The RNA-binding protein KhpA, from Bacillaceae, posed a mixed chemical problem. The site on it combined greasy isoleucines, several positively charged arginines and a strand running into a polar tail, so an antibody Fv had to accommodate nonpolar surface, charge and exposed backbone together.

Target: MGQTIELVKTLVKALVEHPEEVHVTEQVQEREVRFRLTVHPEDIRHVIGRRGRTIQAIRTVVAAAMASPGMRIHLEVHQREGVEE

Starting Fv: VH: EVQLQESGPSLVKPSQTLSLTCSVTGDSDGAYILSWIRKFPGNKLEYMGYIFDEGTIYYHPSLKSRISITRDTSKNQYYLQLNSVTTEDTATYYCASDGDDVWGAGTTVTVSS VL: DIVLTQSPATLSVTPGDSVSLSCRASQSVEKLLHWYQQKSHESPRLLIKYATTLLSGIPSRFSGSGSGTDFTLSINSVETEDFGMYFCQQLYLMPYTFGGGTKLEIK

All structures and effects on binding described here came from a prediction model, with no laboratory testing. Numbering runs sequentially along each chain. Antibody residues are marked heavy or light, and all others belong to the target. Each variant was compared with the parent sequence, the best design up to that point.

## Variant 1: heavy Y58R/G99S

Heavy Tyr58 rested against the target's Glu81, while heavy Gly99 in CDR-H3 grazed Arg45. Together, Y58R/G99S was predicted to be very harmful. The arginine formed a salt bridge with Glu81, but the serine found no lasting partner and light Met94 lost its packing on Gln79. Pairing opposite charges was not enough, though neither edit could be blamed individually.

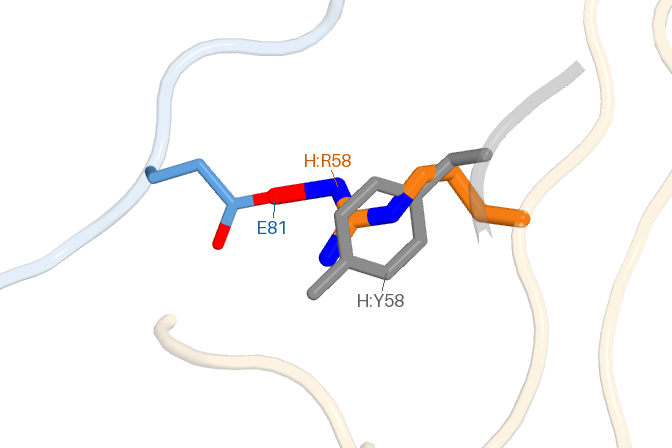
Heavy Y58R beside Glu81, with the old side chain gray, the new one orange and target residues blue. Each close-up shows one of several predicted models, with close polar atoms joined by dashes; the description keeps to bonds found in a majority of the models.

## Variant 2: light Y92Q

Light Tyr92 in CDR-L3 lay against Arg80 and hydrogen-bonded to it through its backbone. Y92Q was predicted to be harmless but no improvement, so the parent sequence stayed. Glutamine still hydrogen-bonded to Arg80, suggesting that the ring was dispensable.

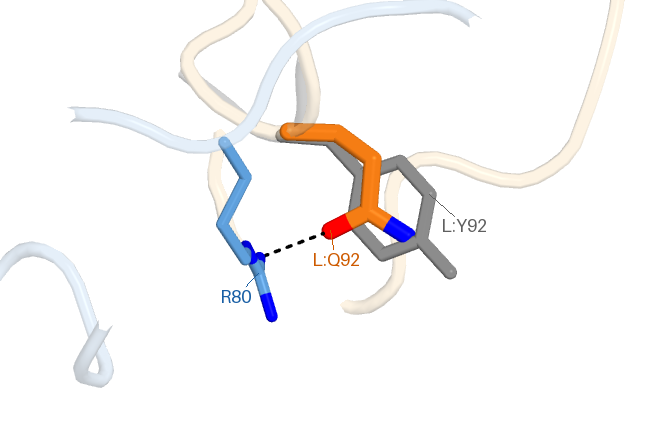
Light Y92Q beside target Arg80.

## Variant 3: light L93Y

Next door, light Leu93 covered Arg80, Glu81 and Gly82 in the target's tail. L93Y was expected neither to help nor to hurt. Tyrosine covered the same stretch, so its extra bulk apparently fitted without adding anything.

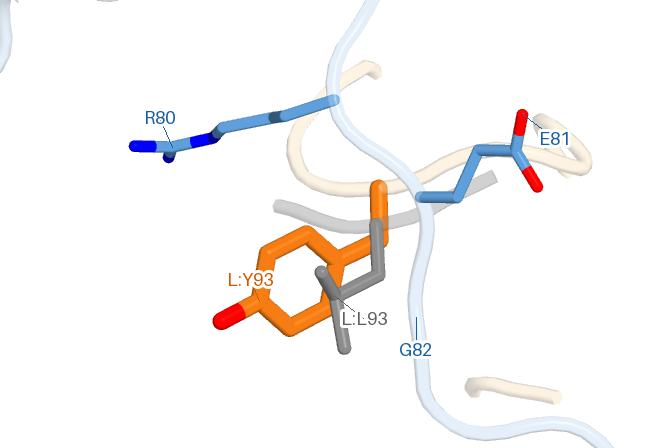
Light L93Y with target Arg80, Glu81 and Gly82.

## Variant 4: heavy S28Y

Heavy Ser28 in CDR-H1 only brushed Arg50. Predicted binding was essentially unchanged by S28Y. The tyrosine merely skimmed Arg51, probably sitting too far out to matter.

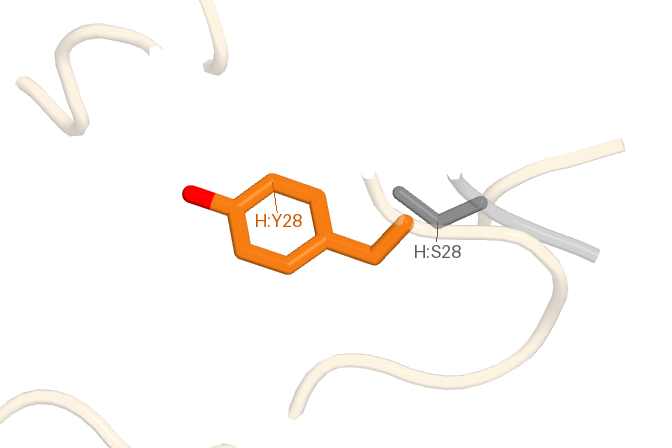
Heavy S28Y, with the old binder overlaid on the new pose and no target residue near enough to draw.

## Variant 5: heavy Y58F

Y58F removed the hydroxyl from heavy Tyr58, the ring against Glu81. This edit was predicted to be harmless, with no gain. Phenylalanine kept that packing, but the pose shifted: heavy Asp53 replaced heavy Glu54 as the salt-bridge partner of Arg59, and some packing on Ile44 and Arg45 disappeared. The hydroxyl seemed optional.

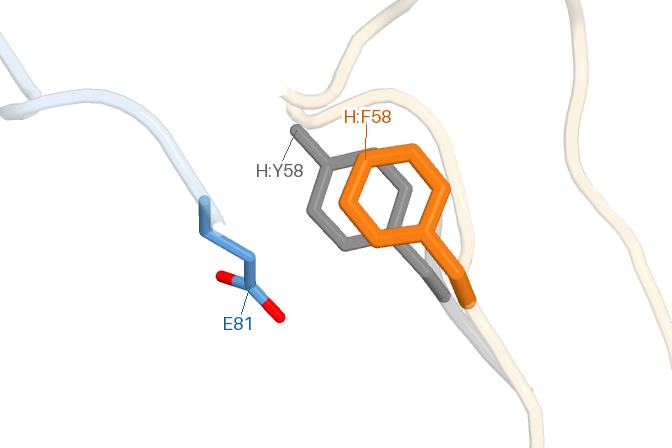
Heavy Y58F beside target Glu81.

## Variant 6: light M94F

Light Met94 lay along Gln79 and Glu81, its backbone hydrogen-bonded to those of Arg80 and Gly82. M94F was expected to hurt. The backbone bonds survived, but the side-chain packing vanished, and new contacts from heavy Tyr58 to His78 did not compensate. A rigid ring may have been unable to follow the tail as flexible methionine did.

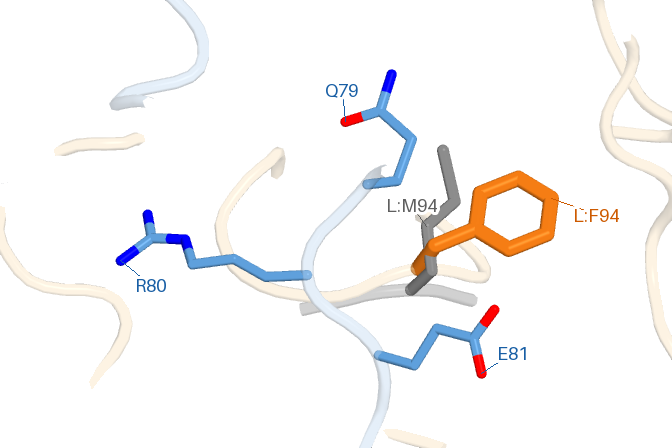
Light M94F with target Gln79, Arg80 and Glu81.

## Variant 7: heavy D29W/D53E

Heavy Asp29 and heavy Asp53 made glancing contact with Arg50 and Arg51, respectively. D29W/D53E came out neutral in the prediction. Both longer side chains settled against those arginines, but added contact with this exposed loop apparently offered little net benefit.

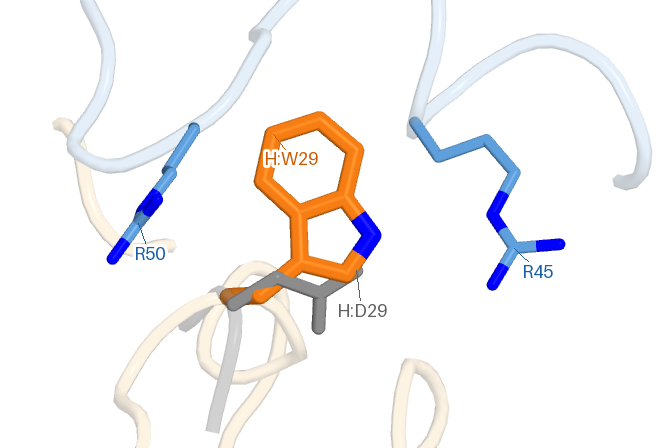
Heavy D29W with target Arg45 and Arg50.

## Variant 8: heavy F52I

Heavy Phe52 in CDR-H2 pressed on Gln79 and the nonpolar patch of Ile44, Ile48 and Val77. F52I was predicted to be helpful, and this variant became the parent sequence. Isoleucine touched the patch only lightly, so contacts alone did not explain the gain. Perhaps a compact side chain let the surrounding loops sit more comfortably.

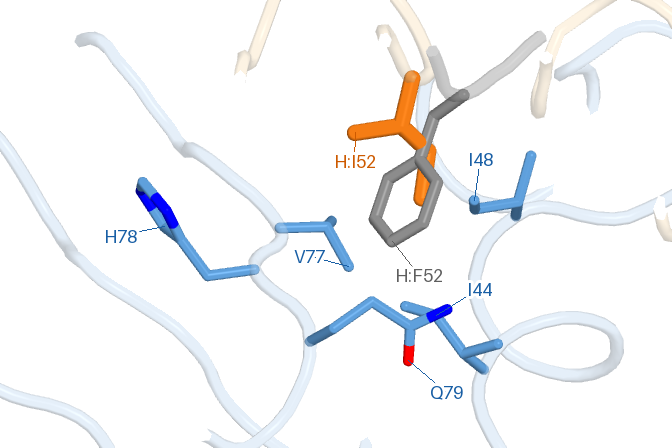
Heavy F52I with target Ile44, Ile48, Val77, His78 and Gln79.

## Variant 9: light L93P

Light Leu93 still spanned Arg80 through Gly82. L93P was expected to hurt badly. Proline reached only Gly82, and light Glu30 and light Leu32 lost their contacts with His40, the leucine also leaving Glu42. Since tyrosine had been tolerated, proline's short reach and constrained backbone were the likely problems.

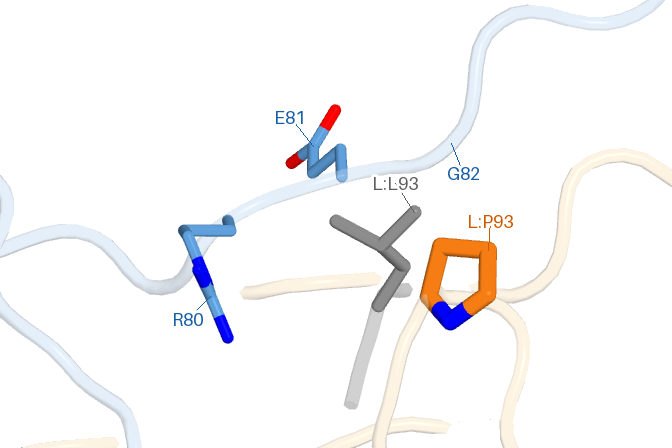
Light L93P with target Arg80, Glu81 and Gly82.

## Variant 10: heavy Y32Q

Heavy Tyr32 had initially packed on Arg45 and Ile48 through Arg50, but had no stable contact in the current parent sequence. Y32Q made no appreciable predicted difference. Glutamine found no partner either, so there was probably little to lose at this position in this pose.

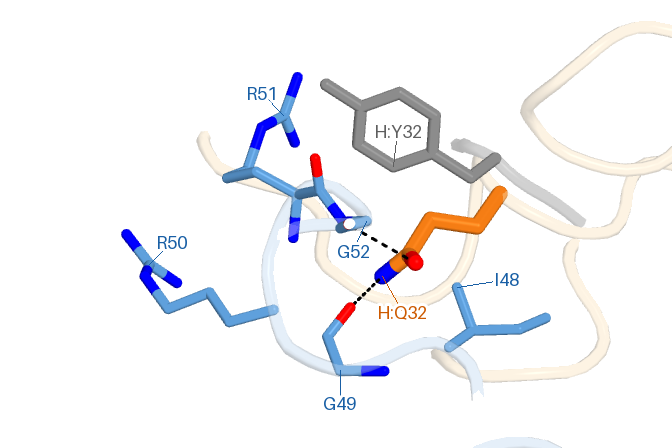
Heavy Y32Q near target Ile48, Gly49, Arg50 and Arg51.

## Variant 11: heavy I33Y

Heavy Ile33, originally against Ile44, likewise lacked a consistent contact at this stage. The model predicted I33Y to be harmful. Tyrosine gained a hydrogen bond to Gln79, yet a large ring with a polar tip may have fitted poorly beside the target's isoleucines.

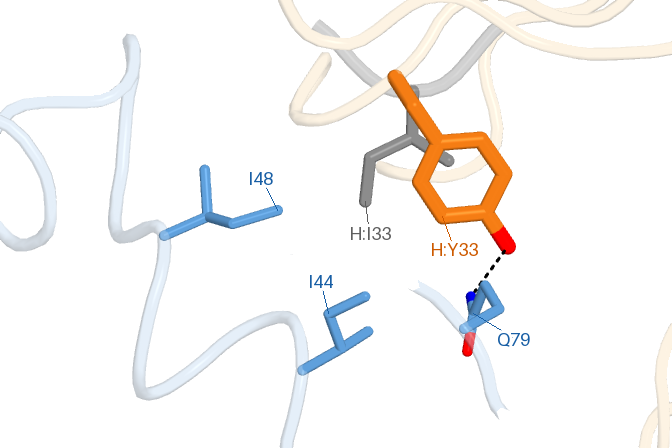
Heavy I33Y with target Ile44, Ile48 and Gln79.

## Variant 12: heavy Y50S

Heavy Tyr50 leaned on Gln79 and hydrogen-bonded to its backbone. Despite the drop in size, Y50S was predicted to be harmless, though no better. Serine also bonded to Gln79, while light Tyr96 lost its bond there and the backbone of heavy Ser28 gained one to Arg51. These exchanges may have balanced out.

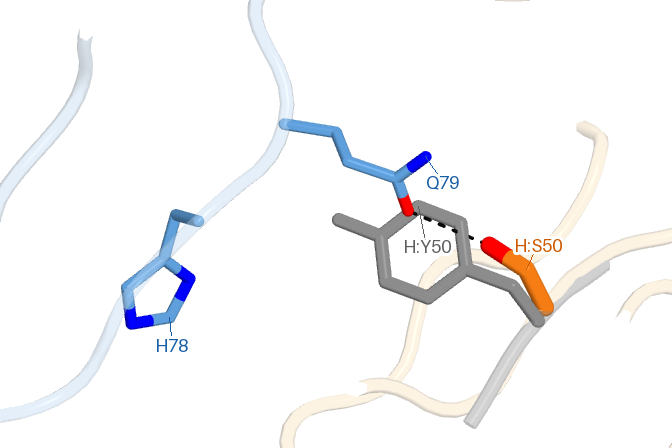
Heavy Y50S with target His78 and Gln79.

## Variant 13: heavy G30S/T56S

Heavy Gly30 had no regular partner, and heavy Thr56 sat against His78. G30S/T56S was expected to help, and both edits entered the parent sequence. Heavy Ser30 skimmed Gly49 through Arg51, while heavy Ser56 kept the His78 contact and hydrogen-bonded to the backbone of Val77. Heavy Tyr50 gained a bond to His78, although heavy Glu54 lost its salt bridge with Arg59. Better bonding along the strand was a plausible cause, but neither edit was tested alone.

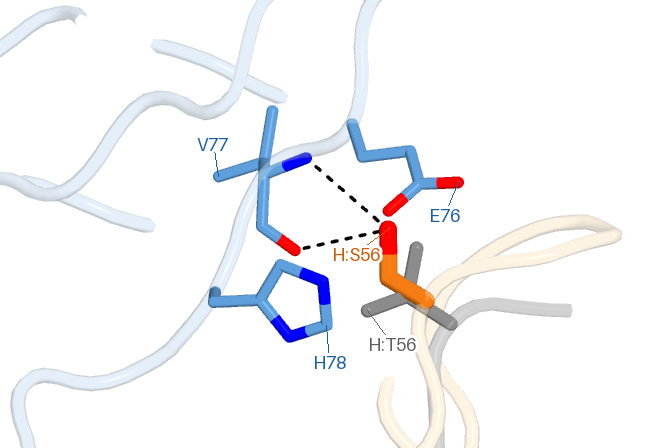
Heavy T56S with target Glu76, Val77 and His78.

## Variant 14: heavy D29E/I52M

By now, heavy Asp29 formed a salt bridge with Arg50, and heavy Ile52 packed on Ile48. Combining them as D29E/I52M was predicted to be harmful. Glutamate scarcely reached Arg50, while methionine spread across Ile44, Ile48 and Val77 through Gln79. Heavy Ile33 left Ile48, and heavy Asp53 lost a salt bridge with Arg59. Crowding would fit the earlier phenylalanine result, but losing the Arg50 salt bridge could equally have been responsible.

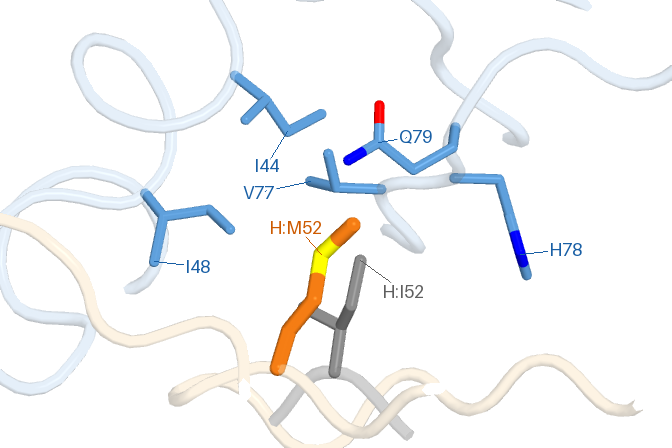
Heavy I52M with target Ile44, Ile48, Val77, His78 and Gln79.

## Variant 15: heavy A31F

Heavy Ala31 nestled against Ile48. A31F was expected neither to help nor to hurt. The ring made no lasting contact and heavy Ile33 moved from Ile48 to Gln79, while heavy Tyr32 gained packing on Gly49. The loop seemed to absorb the bulk by rearranging.

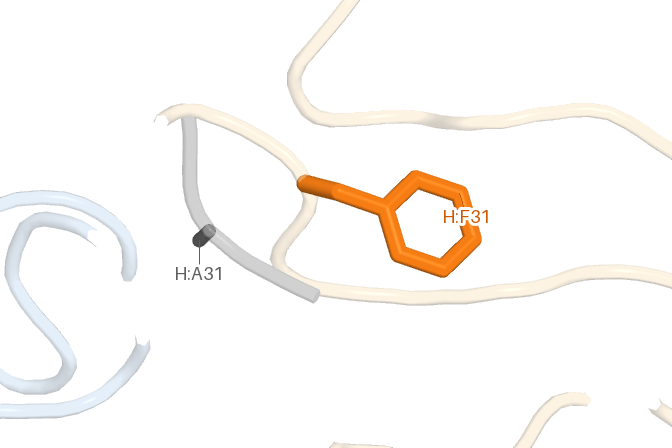
Heavy A31F, with the old binder overlaid on the new pose and no target residue within drawing range.

## Variant 16: heavy G55E

Heavy Gly55 in CDR-H2 lay just within reach of Glu76. G55E was predicted to be helpful and was carried into the parent sequence. Glutamate packed against Arg59 and His74 and hydrogen-bonded to the histidine, while heavy Ser56 gained packing on Val77. A long acidic side chain probably suited this basic, polar corner, which glycine could not reach.

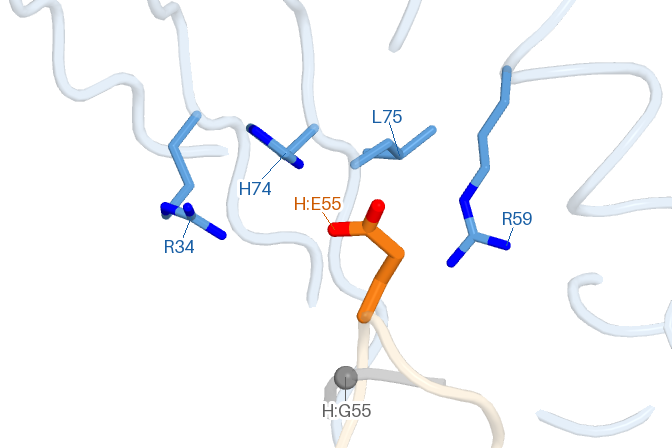
Heavy G55E with target Arg34, Arg59, His74 and Leu75.

## Variant 17: heavy I57R

Heavy Ile57 had only a marginal contact with His78. The prediction for I57R was no real change, and the parent sequence stood. Arginine was just as loosely engaged, suggesting that this side chain contributed little.

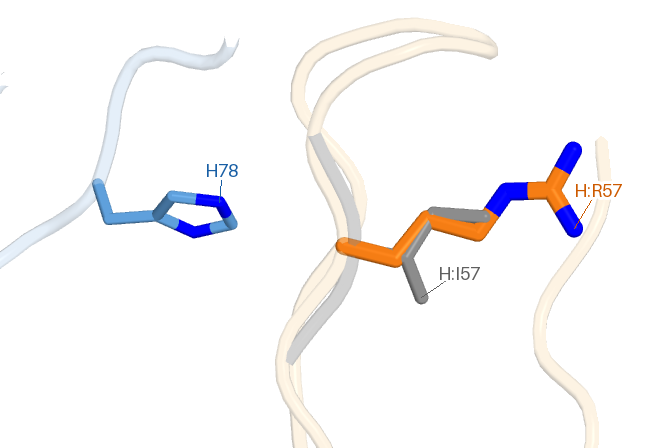
Heavy I57R near target His78.

## The final design

The best design was variant 16, carrying heavy G30S/F52I/G55E/T56S and an unchanged light chain. It was predicted to bind far better than the starting Fv, with a confidently modelled interface.

Final Fv: VH: EVQLQESGPSLVKPSQTLSLTCSVTGDSDSAYILSWIRKFPGNKLEYMGYIIDEESIYYHPSLKSRISITRDTSKNQYYLQLNSVTTEDTATYYCASDGDDVWGAGTTVTVSS VL: DIVLTQSPATLSVTPGDSVSLSCRASQSVEKLLHWYQQKSHESPRLLIKYATTLLSGIPSRFSGSGSGTDFTLSINSVETEDFGMYFCQQLYLMPYTFGGGTKLEIK

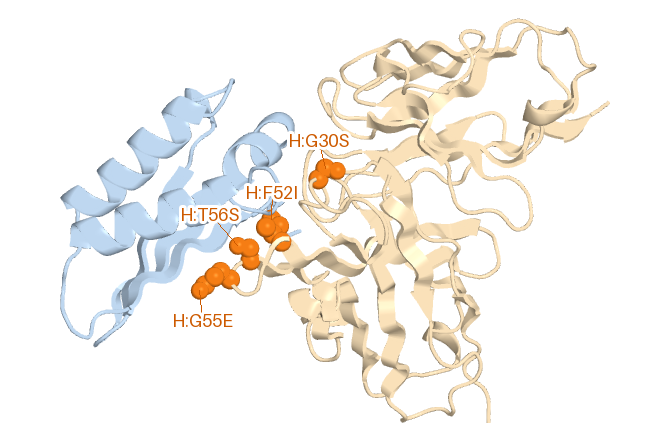
The final complex, with the target pale blue, the binder pale orange and side chains differing from the start as orange spheres.

## What this target wants

At the nonpolar patch of Ile44, Ile48 and Val77, the predictions favored compact aliphatic side chains, with isoleucine at heavy 33 and 52. Along the strand they favored hydrogen bonding, from heavy Glu55 to His74 and, in the final model, from heavy Ser56 to the Val77 backbone and heavy Tyr50 to His78 and Gln79. Acidic residues met the arginines, with heavy Asp29 pairing with Arg51 and heavy Asp53 with Arg59.

The tail was held by CDR-L3, where the predictions favored leucine or tyrosine at light 93 and flexible methionine at light 94, whose backbone bonded to Arg80 and Gly82. An aromatic ring at heavy 58 suited Glu81, while light Glu30, Leu32 and Tyr50 covered His40 through Glu42.

The predictions argued against proline at light 93, phenylalanine at light 94 or heavy 52, tyrosine at heavy 33, and the heavy pairs Y58R/G99S and D29E/I52M. Extra bulk at the rim brought no predicted gain, and an added contact was a poor guide unless the neighboring ones were considered too.